# Design review: a minibinder for cyclic pyranopterin monophosphate synthase

A glutamine stood out at this site, a polar side chain amid a helical stretch of alanine, valines, isoleucine and methionine. Lysines lay at one end of that greasy patch, and a strand ran nearby. The target was cyclic pyranopterin monophosphate synthase, an enzyme of molybdenum cofactor biosynthesis, and the binder was a 65-residue miniprotein.

Target sequence: MELTHFNEEGRARMVEVTEKQETVRTAVAAGEITMRPETLELILDKKVAKGDVLAVAQVAGIMAAKKTGDLIPMCHPLNLTGVDISFTIKVPDTIEAKAKVTCVGKTGVEMEALTAVSVTLLTIYDMVKAVEKGMVIKNIRLLEKTGGKSGDYRREE

Starting binder: SSLMAVDFTIEEAEEIAREFRENGIPAEIFPPEDEELREEYRSLRVNLDNLSDEQLQIIVEVLLR

Predicted structure:
């Protein structure tokens, strides 16, 4: 809040006439799960558990993004307008998940994107742990956020 | 927009698409991207936008069968 300060010379403080506006806000987050190359092959050939590990993880991540306000105490529930989760296979041993989250609102959606990636990767771990308990989730990070009037963020890599 | 695409056998894809549609989940069937799979498989595609949590749970339950 910027209060227009009325100083001794009678200079009026400008009251901020426009509060934060609803804008289209996006955030992109990414993270990785590493494993033995043999485990990765099983996931890609769909020989792990009862189906498509990545499709299940994709849906779980979307559900998690929508529930971020229930999980992160300082996040209020938001009506998201998009959650897009995609995977990149980093040969020989890594799956990268990315989540792009979109909302129309007054607050950013970076926590929703980070939560979506986190639960996506946890779901991969859960479905595959009978094959390999030693998988490592790592490098969960924000890649970009946009739509705030004060500026965008983009990770340099 | 969030698009899910999963390959199933032709018979499974038709059965699952019917089940999804009965639950208000719009599903479409396409040829798979891998042409070698075209004789036996189909790509079941679902736009996940605007689905309820109950509908998303139905999708998860089907995928785990």
């Amino acid at each position: 809040m910027e209060l227009t300060h009325f100083n001794e010379e009678g200079r009026a403080r400008m009251v901020e006439v426009t509060e934060k506006q609803e804008t289209v806000r996006t955030a992109v987050a990414a993270g990785e799960i590493t494993m033995r190359p043999e485990t990765l092959e099983l996931i890609l050939d769909k020989k792990v558990a009862k189906g498509d590990v990545l499709a299940v993880a994709q849906v779980a991540g979307i559900m998690a993004a929508k529930k971020t306000g229930d999980l992160i105490p300082m996040c209020h529930p938001l009506n998201l307008t998009g959650v897009d989760i995609s995977f990149t296979i980093k040969v020989p041993d890594t799956i990268e998940a990315k989540a792009k989250v979109t909302c129309v609102g007054k607050t950013g959606v970076e926590m929703e994107a980070l939560t979506a990636v986190s639960v996506t990767l946890l779901t991969i771990y859960d479905m595959v742990k009978a094959v390999e308990k030693g998988m490592v989730i790592k490098n969960i990070r924000l890649l970009e956020k946009t739509g705030g009037k004060s500026g965008d963020y983009r990770r340099e890599e | 927009s969030s698009l899910m695409a999963v390959d199933f056998t032709i018979e499974e894809a038709e059965e699952i698409a019917r089940e999804f549609r009965e639950n208000g989940i719009p599903a479409e069937i396409f040829p798979p991207e891998d042409e070698e799979l075209r004789e036996e498989y189909r790509s079941l595609r679902v736009n996940l936008d605007n689905l309820s949590d109950e509908q998303l749970q139905i999708i998860v339950e089907v995928l785990l069968r």

The binder's second helix laid Leu56, Val60, Leu63 and Leu64 across target Ala55, Val56, Val59 and Met63, while its Asp53 formed salt bridges with target Lys66 and Lys67. Its N-terminal loop reached the glutamine, Gln58, and the target strand at Val83 and Asp84.

Each mutant was compared with the baseline, meaning the best design up to that point. All structures and all shifts in binding were computed, and none was checked by experiment.

## 1. M4D

Binder Met4, in the N-terminal loop, rested against target Ala55. Probably, by the prediction, M4D left the binder holding the target about as tightly, and the swap was not kept. Asp4 only grazed target Asp52, and the binder shifted, with its Leu3 taking over the Ala55 contact. That rearrangement may have made up for the missing methionine.

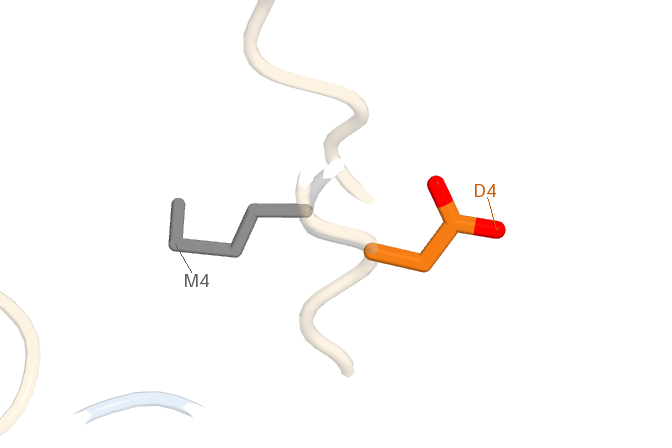
M4D, with the old binder laid onto the new pose, the old side chain gray and the new one orange; target residues, blue in close-ups, were too distant to draw. Here and below, any dashes link polar atoms that lie close in one sampled model; the text goes by what most predictions agree on, which may be fewer bonds.

## 2. S2A and R65K

Binder Ser2 hydrogen-bonded to the backbone of target Val83 and Asp84, while Arg65, at the binder's other end, brushed target Lys50. With S2A and R65K in place, the binder was predicted to underperform the baseline. No reliable pose emerged. Losing the serine hydroxyl was a plausible cause, but neither swap was tried alone.

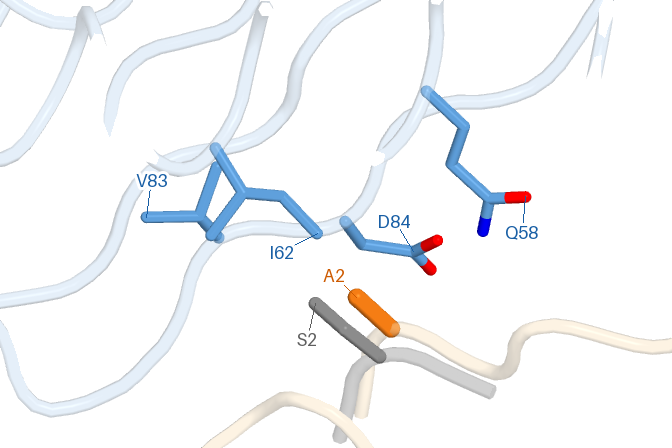
S2A, with the mutant laid onto the earlier design's pose, beside target Gln58, Ile62, Val83 and Asp84.

## 3. M4G and L64I

This mutant altered binder Met4, which touched target Ala55, and Leu64, which leaned on target Val56. It was computed to bind about as strongly as the baseline, which stayed unchanged. Gly4 made no lasting contact, and Ile64 only skimmed target Lys50, Val56 and Met127. Binder Leu3 again picked up Ala55, and Ser1 hydrogen-bonded to target Asp84, perhaps offsetting the losses.

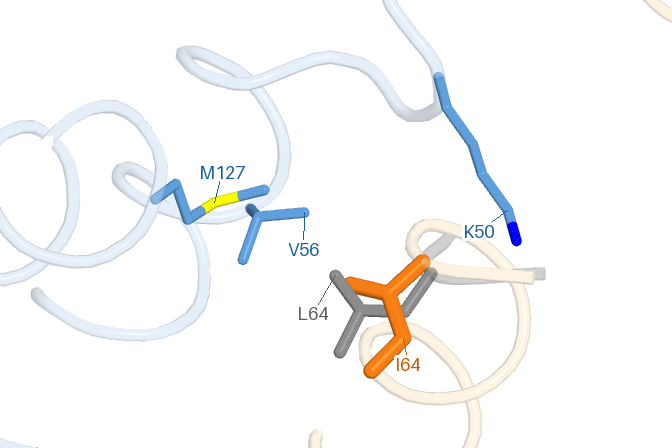
L64I beside target Lys50, Val56 and Met127.

## 4. L63T

Binder Leu63, late in the second helix, covered target Ala55 and Val56. In the model, L63T left the binder holding the target far less tightly. The mutant could not be placed with confidence. Threonine is shorter, more polar and less suited to a helix than leucine, so it probably covered this nonpolar spot poorly.

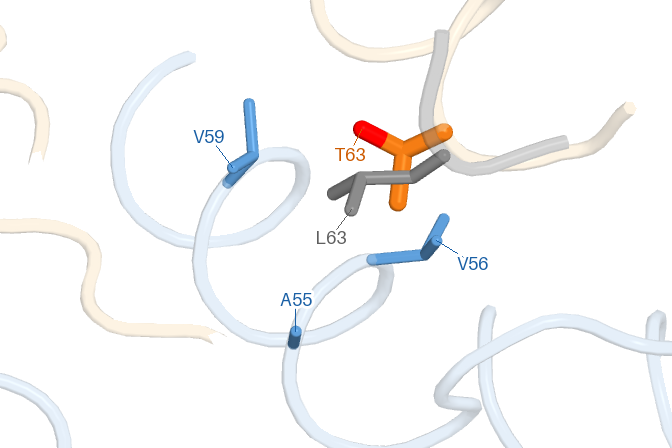
L63T beside target Ala55, Val56 and Val59.

## 5. L63W

The same binder leucine over target Ala55 and Val56 became tryptophan. With L63W in place, the modelled binder appeared to fall short of the baseline. Trp63 still lay against both residues and added a backbone-to-backbone hydrogen bond with target Asp52, but binder Leu3 lost its backbone bond to target Gln58. The large ring may have preserved local packing at a cost to the fit elsewhere.

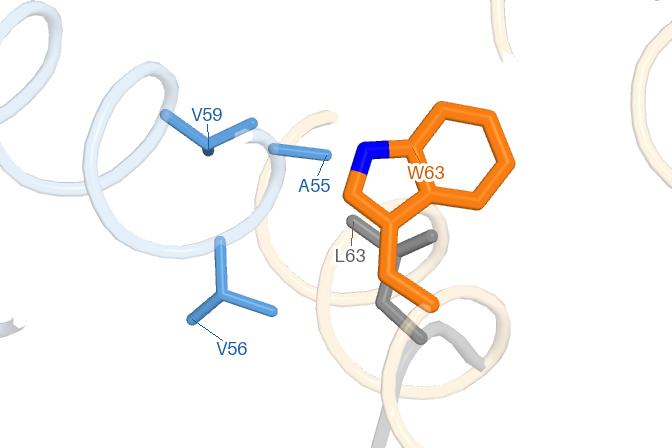
L63W with target Ala55, Val56 and Val59.

## 6. L56I

Binder Leu56, which bridged target Val59 and Met63, was swapped for its isomer. This mutant was expected to bind about as strongly as the baseline and was not carried forward. Ile56 retained only Met63, and the pose moved. Binder Met4 reached Val59, Val6 reached Ala55, and Ser1 made a backbone bond with target Thr81. These gains seemingly balanced hydrogen bonds lost at target Gln58, Lys66 and Val83.

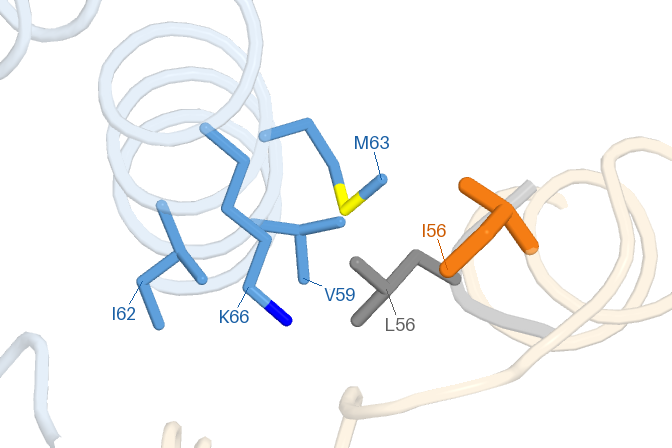
L56I among target Val59, Ile62, Met63 and Lys66.

## 7. L63E

Glutamate replaced binder Leu63 above target Ala55 and Val56. According to the prediction, L63E probably loosened the binder's hold. Glu63 hydrogen-bonded with the backbone of target Gly51 and Asp52 and stayed against Val56, but it gave up Ala55, and binder Leu64 came off Val56. The polar bonds apparently did not repay the lost packing and the cost of bringing a charge to a greasy surface.

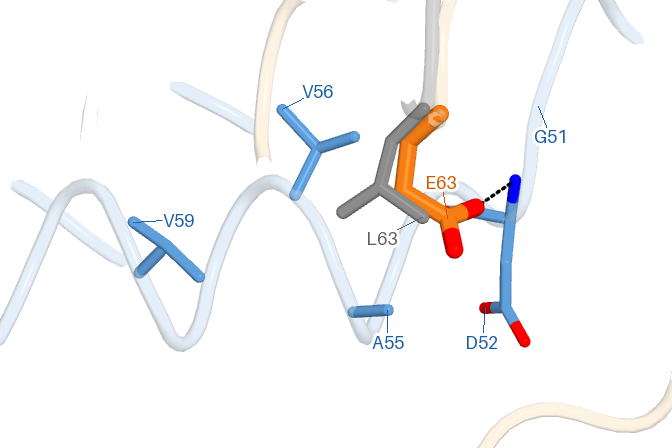
L63E with target Gly51, Asp52, Ala55, Val56 and Val59.

## 8. L64F

Binder Leu64, at the end of the second helix, sat against target Val56. With L64F in place, the binder was computed to trail the baseline. Its position on the target was uncertain, so no new contacts could be read. Since isoleucine had been tolerated here alongside M4G, the rigid ring may simply have been too bulky.

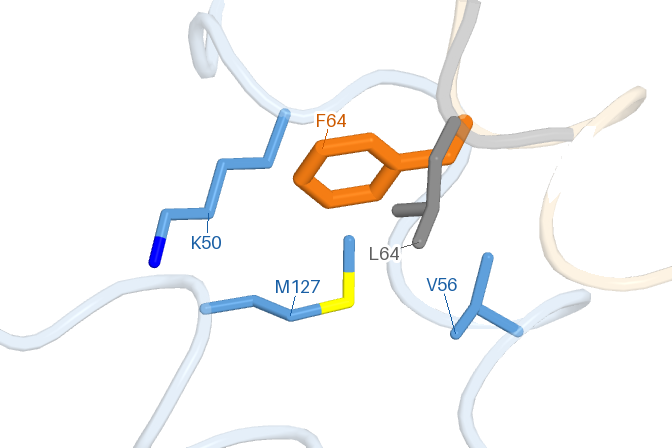
L64F near target Lys50, Val56 and Met127.

## 9. A5P

Proline was evaluated in place of binder Ala5, a loop residue with no persistent target contact. This mutant was predicted to bind more strongly than the baseline, and it became the new baseline.

Pro5 itself only grazed target Asp52, but the residues before it settled differently. Binder Ser2 gave up its bond to target Val83 and took over from Leu3 the backbone hydrogen bond to target Gln58. Binder Leu3 came to lie on target Ala55, and Met4 on target Leu54. Proline restricts backbone rotation, so it probably helped by holding the loop in a shape that suited the site.

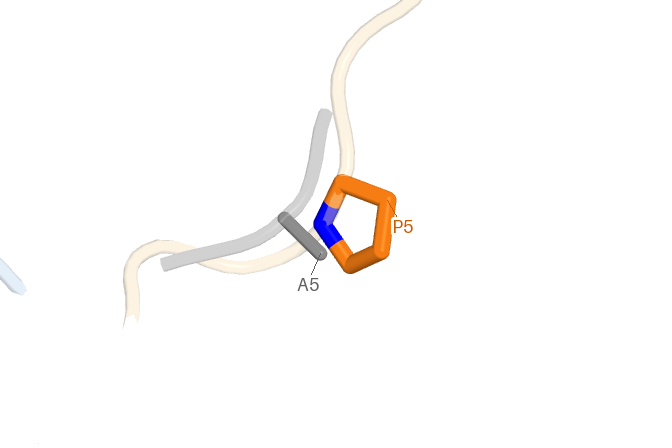
A5P, with no target residue near enough to draw.

## 10. L51F and L64P

The backbone of binder Leu51, in a loop, hydrogen-bonded to target Lys66, and Leu64 touched target Val56. Together, L51F and L64P left the binder with a far weaker predicted grip. No dependable pose was found. Proline lacks the amide hydrogen that a helix uses and may have distorted the turn carrying binder Leu63, although the phenylalanine could also have contributed.

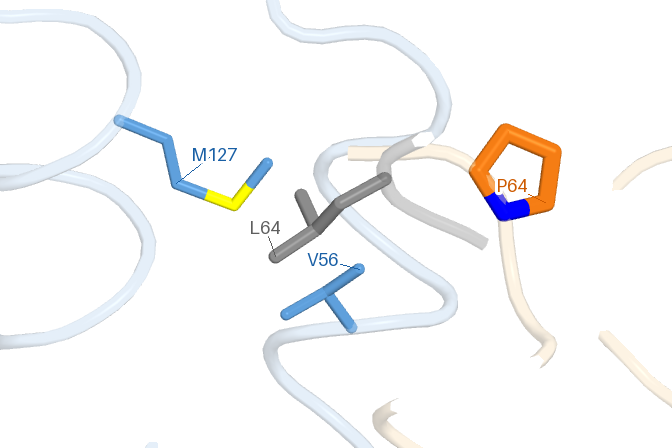
L64P near target Val56 and Met127.

## 11. L3V

Binder Leu3 lay against target Ala55 in the baseline. With L3V in place, the modelled binder appeared to underperform the baseline by a wide margin. Val3 lost that packing and made only glancing contact with target Gln58. Valine is a carbon shorter and branches next to the backbone, so it probably could not reach the small alanine side chain.

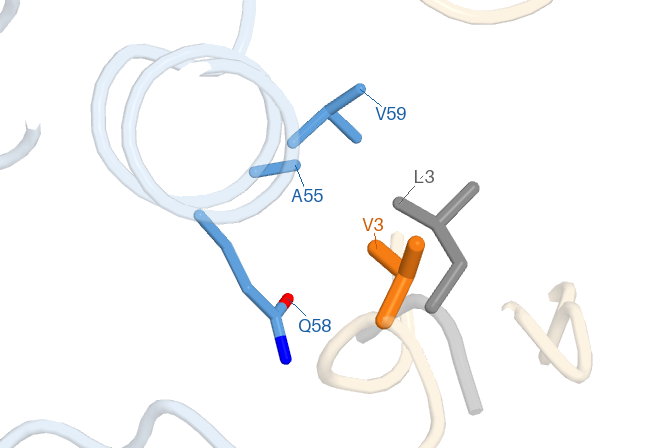
L3V beside target Ala55, Gln58 and Val59.

## 12. S1G

This swap removed the side chain of binder Ser1, which hydrogen-bonded to the backbone of target Val83. The mutant was computed to bind about as strongly as the baseline, so serine stayed. Gly1 used its own backbone to bond with target Asp84, suggesting that one polar contact could stand in for another at the tip of the chain.

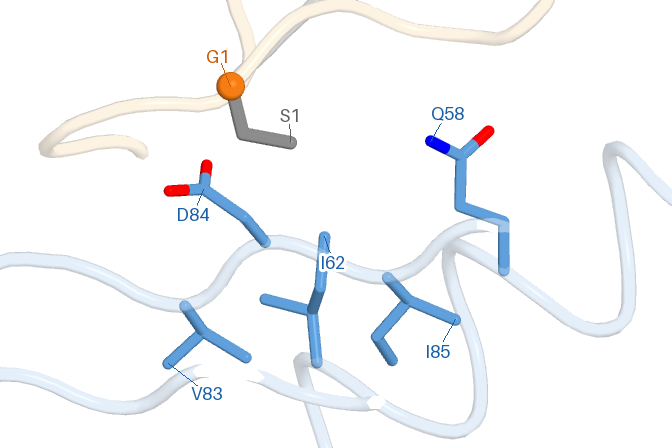
S1G with target Gln58, Ile62, Val83, Asp84 and Ile85.

## 13. L48D and L56F

Binder Leu48 reached from a loop to target Ile62, and Leu56 covered target Val59 and Met63. Probably, as modelled, L48D and L56F left the binder less tightly bound.

Asp48 remained against Ile62 and added a backbone bond to target Lys66, while Phe56 left Val59 for Ile62, Met63 and Lys66. The binder shifted, pulling its Leu3 off target Ala55 and its Met4 off target Leu54, and Pro5 took over both contacts. Either a charge beside isoleucine or the larger ring could have unsettled the fit.

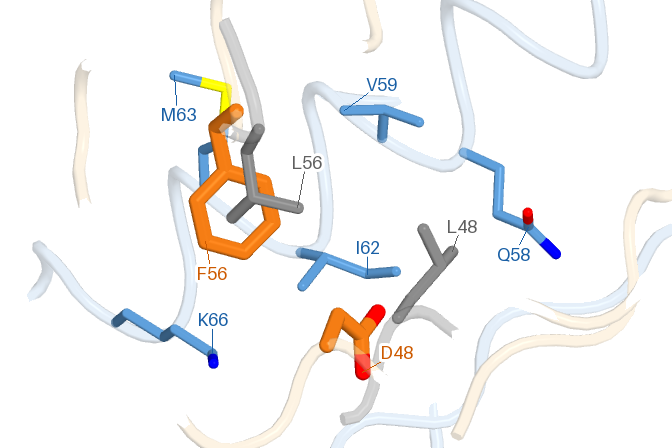
L56F and L48D among target Gln58, Val59, Ile62, Met63 and Lys66.

## 14. Q57V and I59M

Binder Gln57 and Ile59, both in the second helix, lightly touched target Met63 and Val59, respectively. With Q57V and I59M in place, the binder was predicted to fall far below the baseline.

Binder Val57 still only brushed Met63, whereas Met59 pressed against target Val59. The pose changed, bringing binder Pro5 to target Phe87 but again lifting Leu3 from Ala55 and Met4 from Leu54. Extra packing at the helix may have displaced the loop, though the effects of the swaps could not be separated.

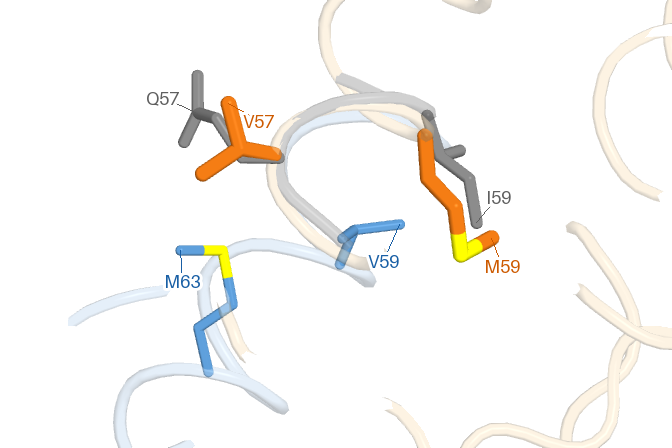
I59M and Q57V beside target Val59 and Met63.

## 15. P5K

Lysine was evaluated in place of binder Pro5, which scarcely met target Asp52. This mutant was expected to bind more weakly than the baseline. In a shifted pose, the Lys5 backbone bonded to target Gln58, and binder Asp49 gained a salt bridge with target Lys66. However, the contacts that binder Ser2, Leu3 and Met4 had gained with proline disappeared, supporting the idea that the ring organized the loop.

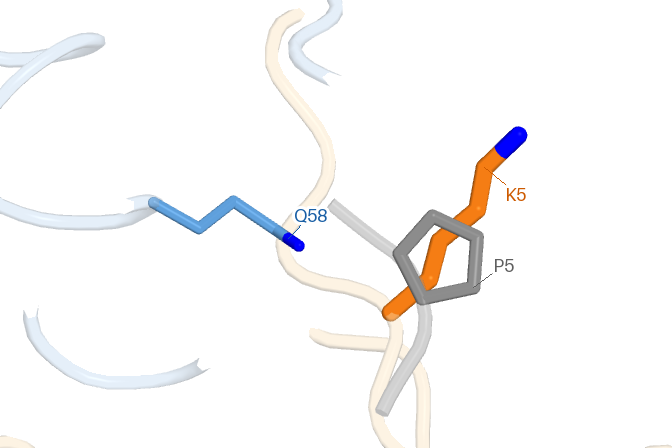
P5K near target Gln58, with the old binder laid onto the new pose.

## 16. M4Q and D7I

In the baseline, binder Met4 lay against target Leu54 and Phe87, with its backbone bonded to Gln58. Binder Asp7, in the first strand, had no stable target contact. M4Q and D7I probably tightened binding, according to the prediction, and both joined the baseline.

Gln4 kept the methionine's contacts and added target Ala55, while binder Leu63 gained a backbone-to-backbone bond with target Gly51. Ile7 found no regular partner on the target. Glutamine may have packed through its methylenes while leaving a polar tip in water, and isoleucine may have steadied the strand, but neither swap could be credited alone.

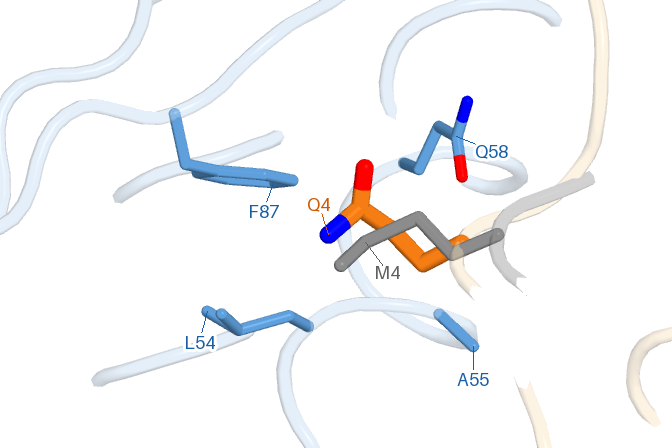
M4Q with target Leu54, Ala55, Gln58 and Phe87.

## 17. S2N

Binder Ser2 hydrogen-bonded through its backbone to target Gln58. With S2N in place, the modelled binder appeared to outbind the baseline, and the swap was carried forward. Asn2 made the same backbone bond, and the bond between binder Leu63 and target Gly51 was lost. The contacts did not explain the gain.

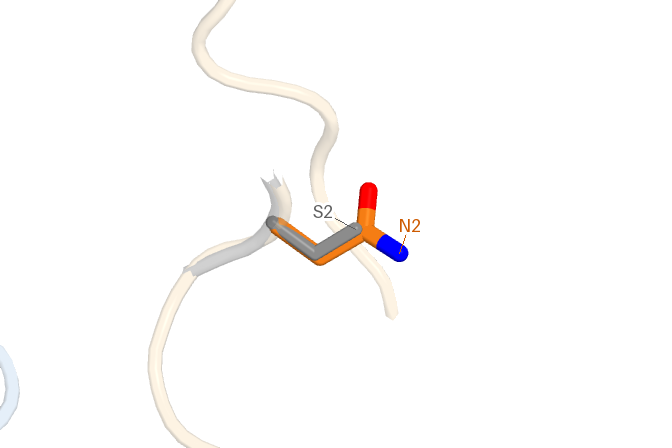
S2N, with no target residue within drawing range.

## 18. R18A

This swap trimmed binder Arg18, a residue of the first helix with no sustained target contact. The mutant was computed to bind about as strongly as the baseline and was not adopted. Ala18 likewise stayed out of the interface, which probably accounted for the result. Binder Asp53 lost its salt bridge with target Lys67 at no evident cost.

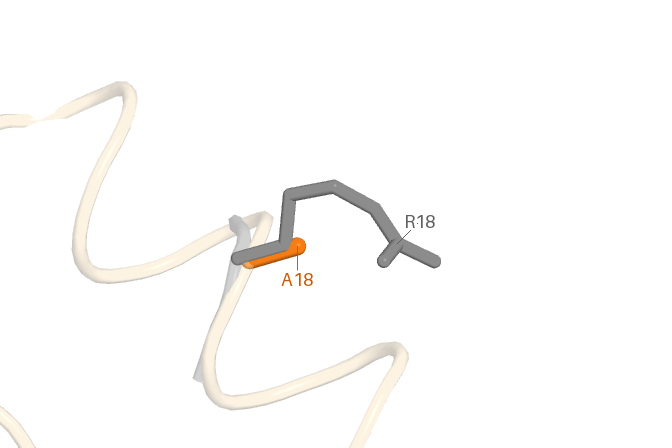
R18A, with no target residue close enough to show.

## The final design

The best design overall carried S2N, M4Q, A5P and D7I, and it was predicted to bind far better than the starting binder.

Final binder: SNLQPVIFTIEEAEEIAREFRENGIPAEIFPPEDEELREEYRSLRVNLDNLSDEQLQIIVEVLLR

Its interface was modelled with confidence. The second helix kept its original contacts, while the N-terminal loop stretched from target Asp84, bonded to Ser1, to target Lys46, bonded to the backbone of Pro5.

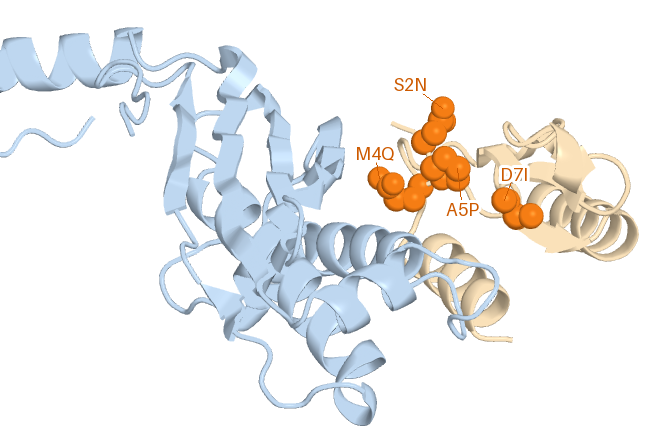
The whole final complex, with the target pale blue, the binder pale orange and the side chains that differ from the start as orange spheres.

## What this target wanted from a binder

The predictions favored a helix presenting medium-sized aliphatic side chains to target Ala55, Val56, Val59 and Met63. Binder Leu63 outperformed smaller, larger and charged replacements, even those that added hydrogen bonds. Isoleucine was tolerated at positions 56 and 64, the latter in a paired swap. Binder Leu48 on target Ile62, Val60 on Val59, and Asp53 beside Lys66 and Lys67 completed this face, although none was swapped alone.

They also favored a well-shaped N-terminal loop offering its backbone to target Gln58. That meant asparagine at position 2, leucine at 3 to reach Ala55, and proline at 5, apparently for stiffness. Glutamine at 4, which arrived with isoleucine at 7, fitted against target Leu54, Ala55 and Phe87. Positions 1 and 18 accepted the smaller residues tried.

The predictions argued against shortening Leu3 or Leu63, and against aromatic rings at 63 or 64. Paired swaps cast less certain doubt on proline at 64, a charge at 48, phenylalanine at 51 or 56, and changes at 57 and 59. Once Pro5 was present, every mutant that pulled binder Leu3 away from target Ala55 was predicted to bind more weakly, whatever it gained elsewhere.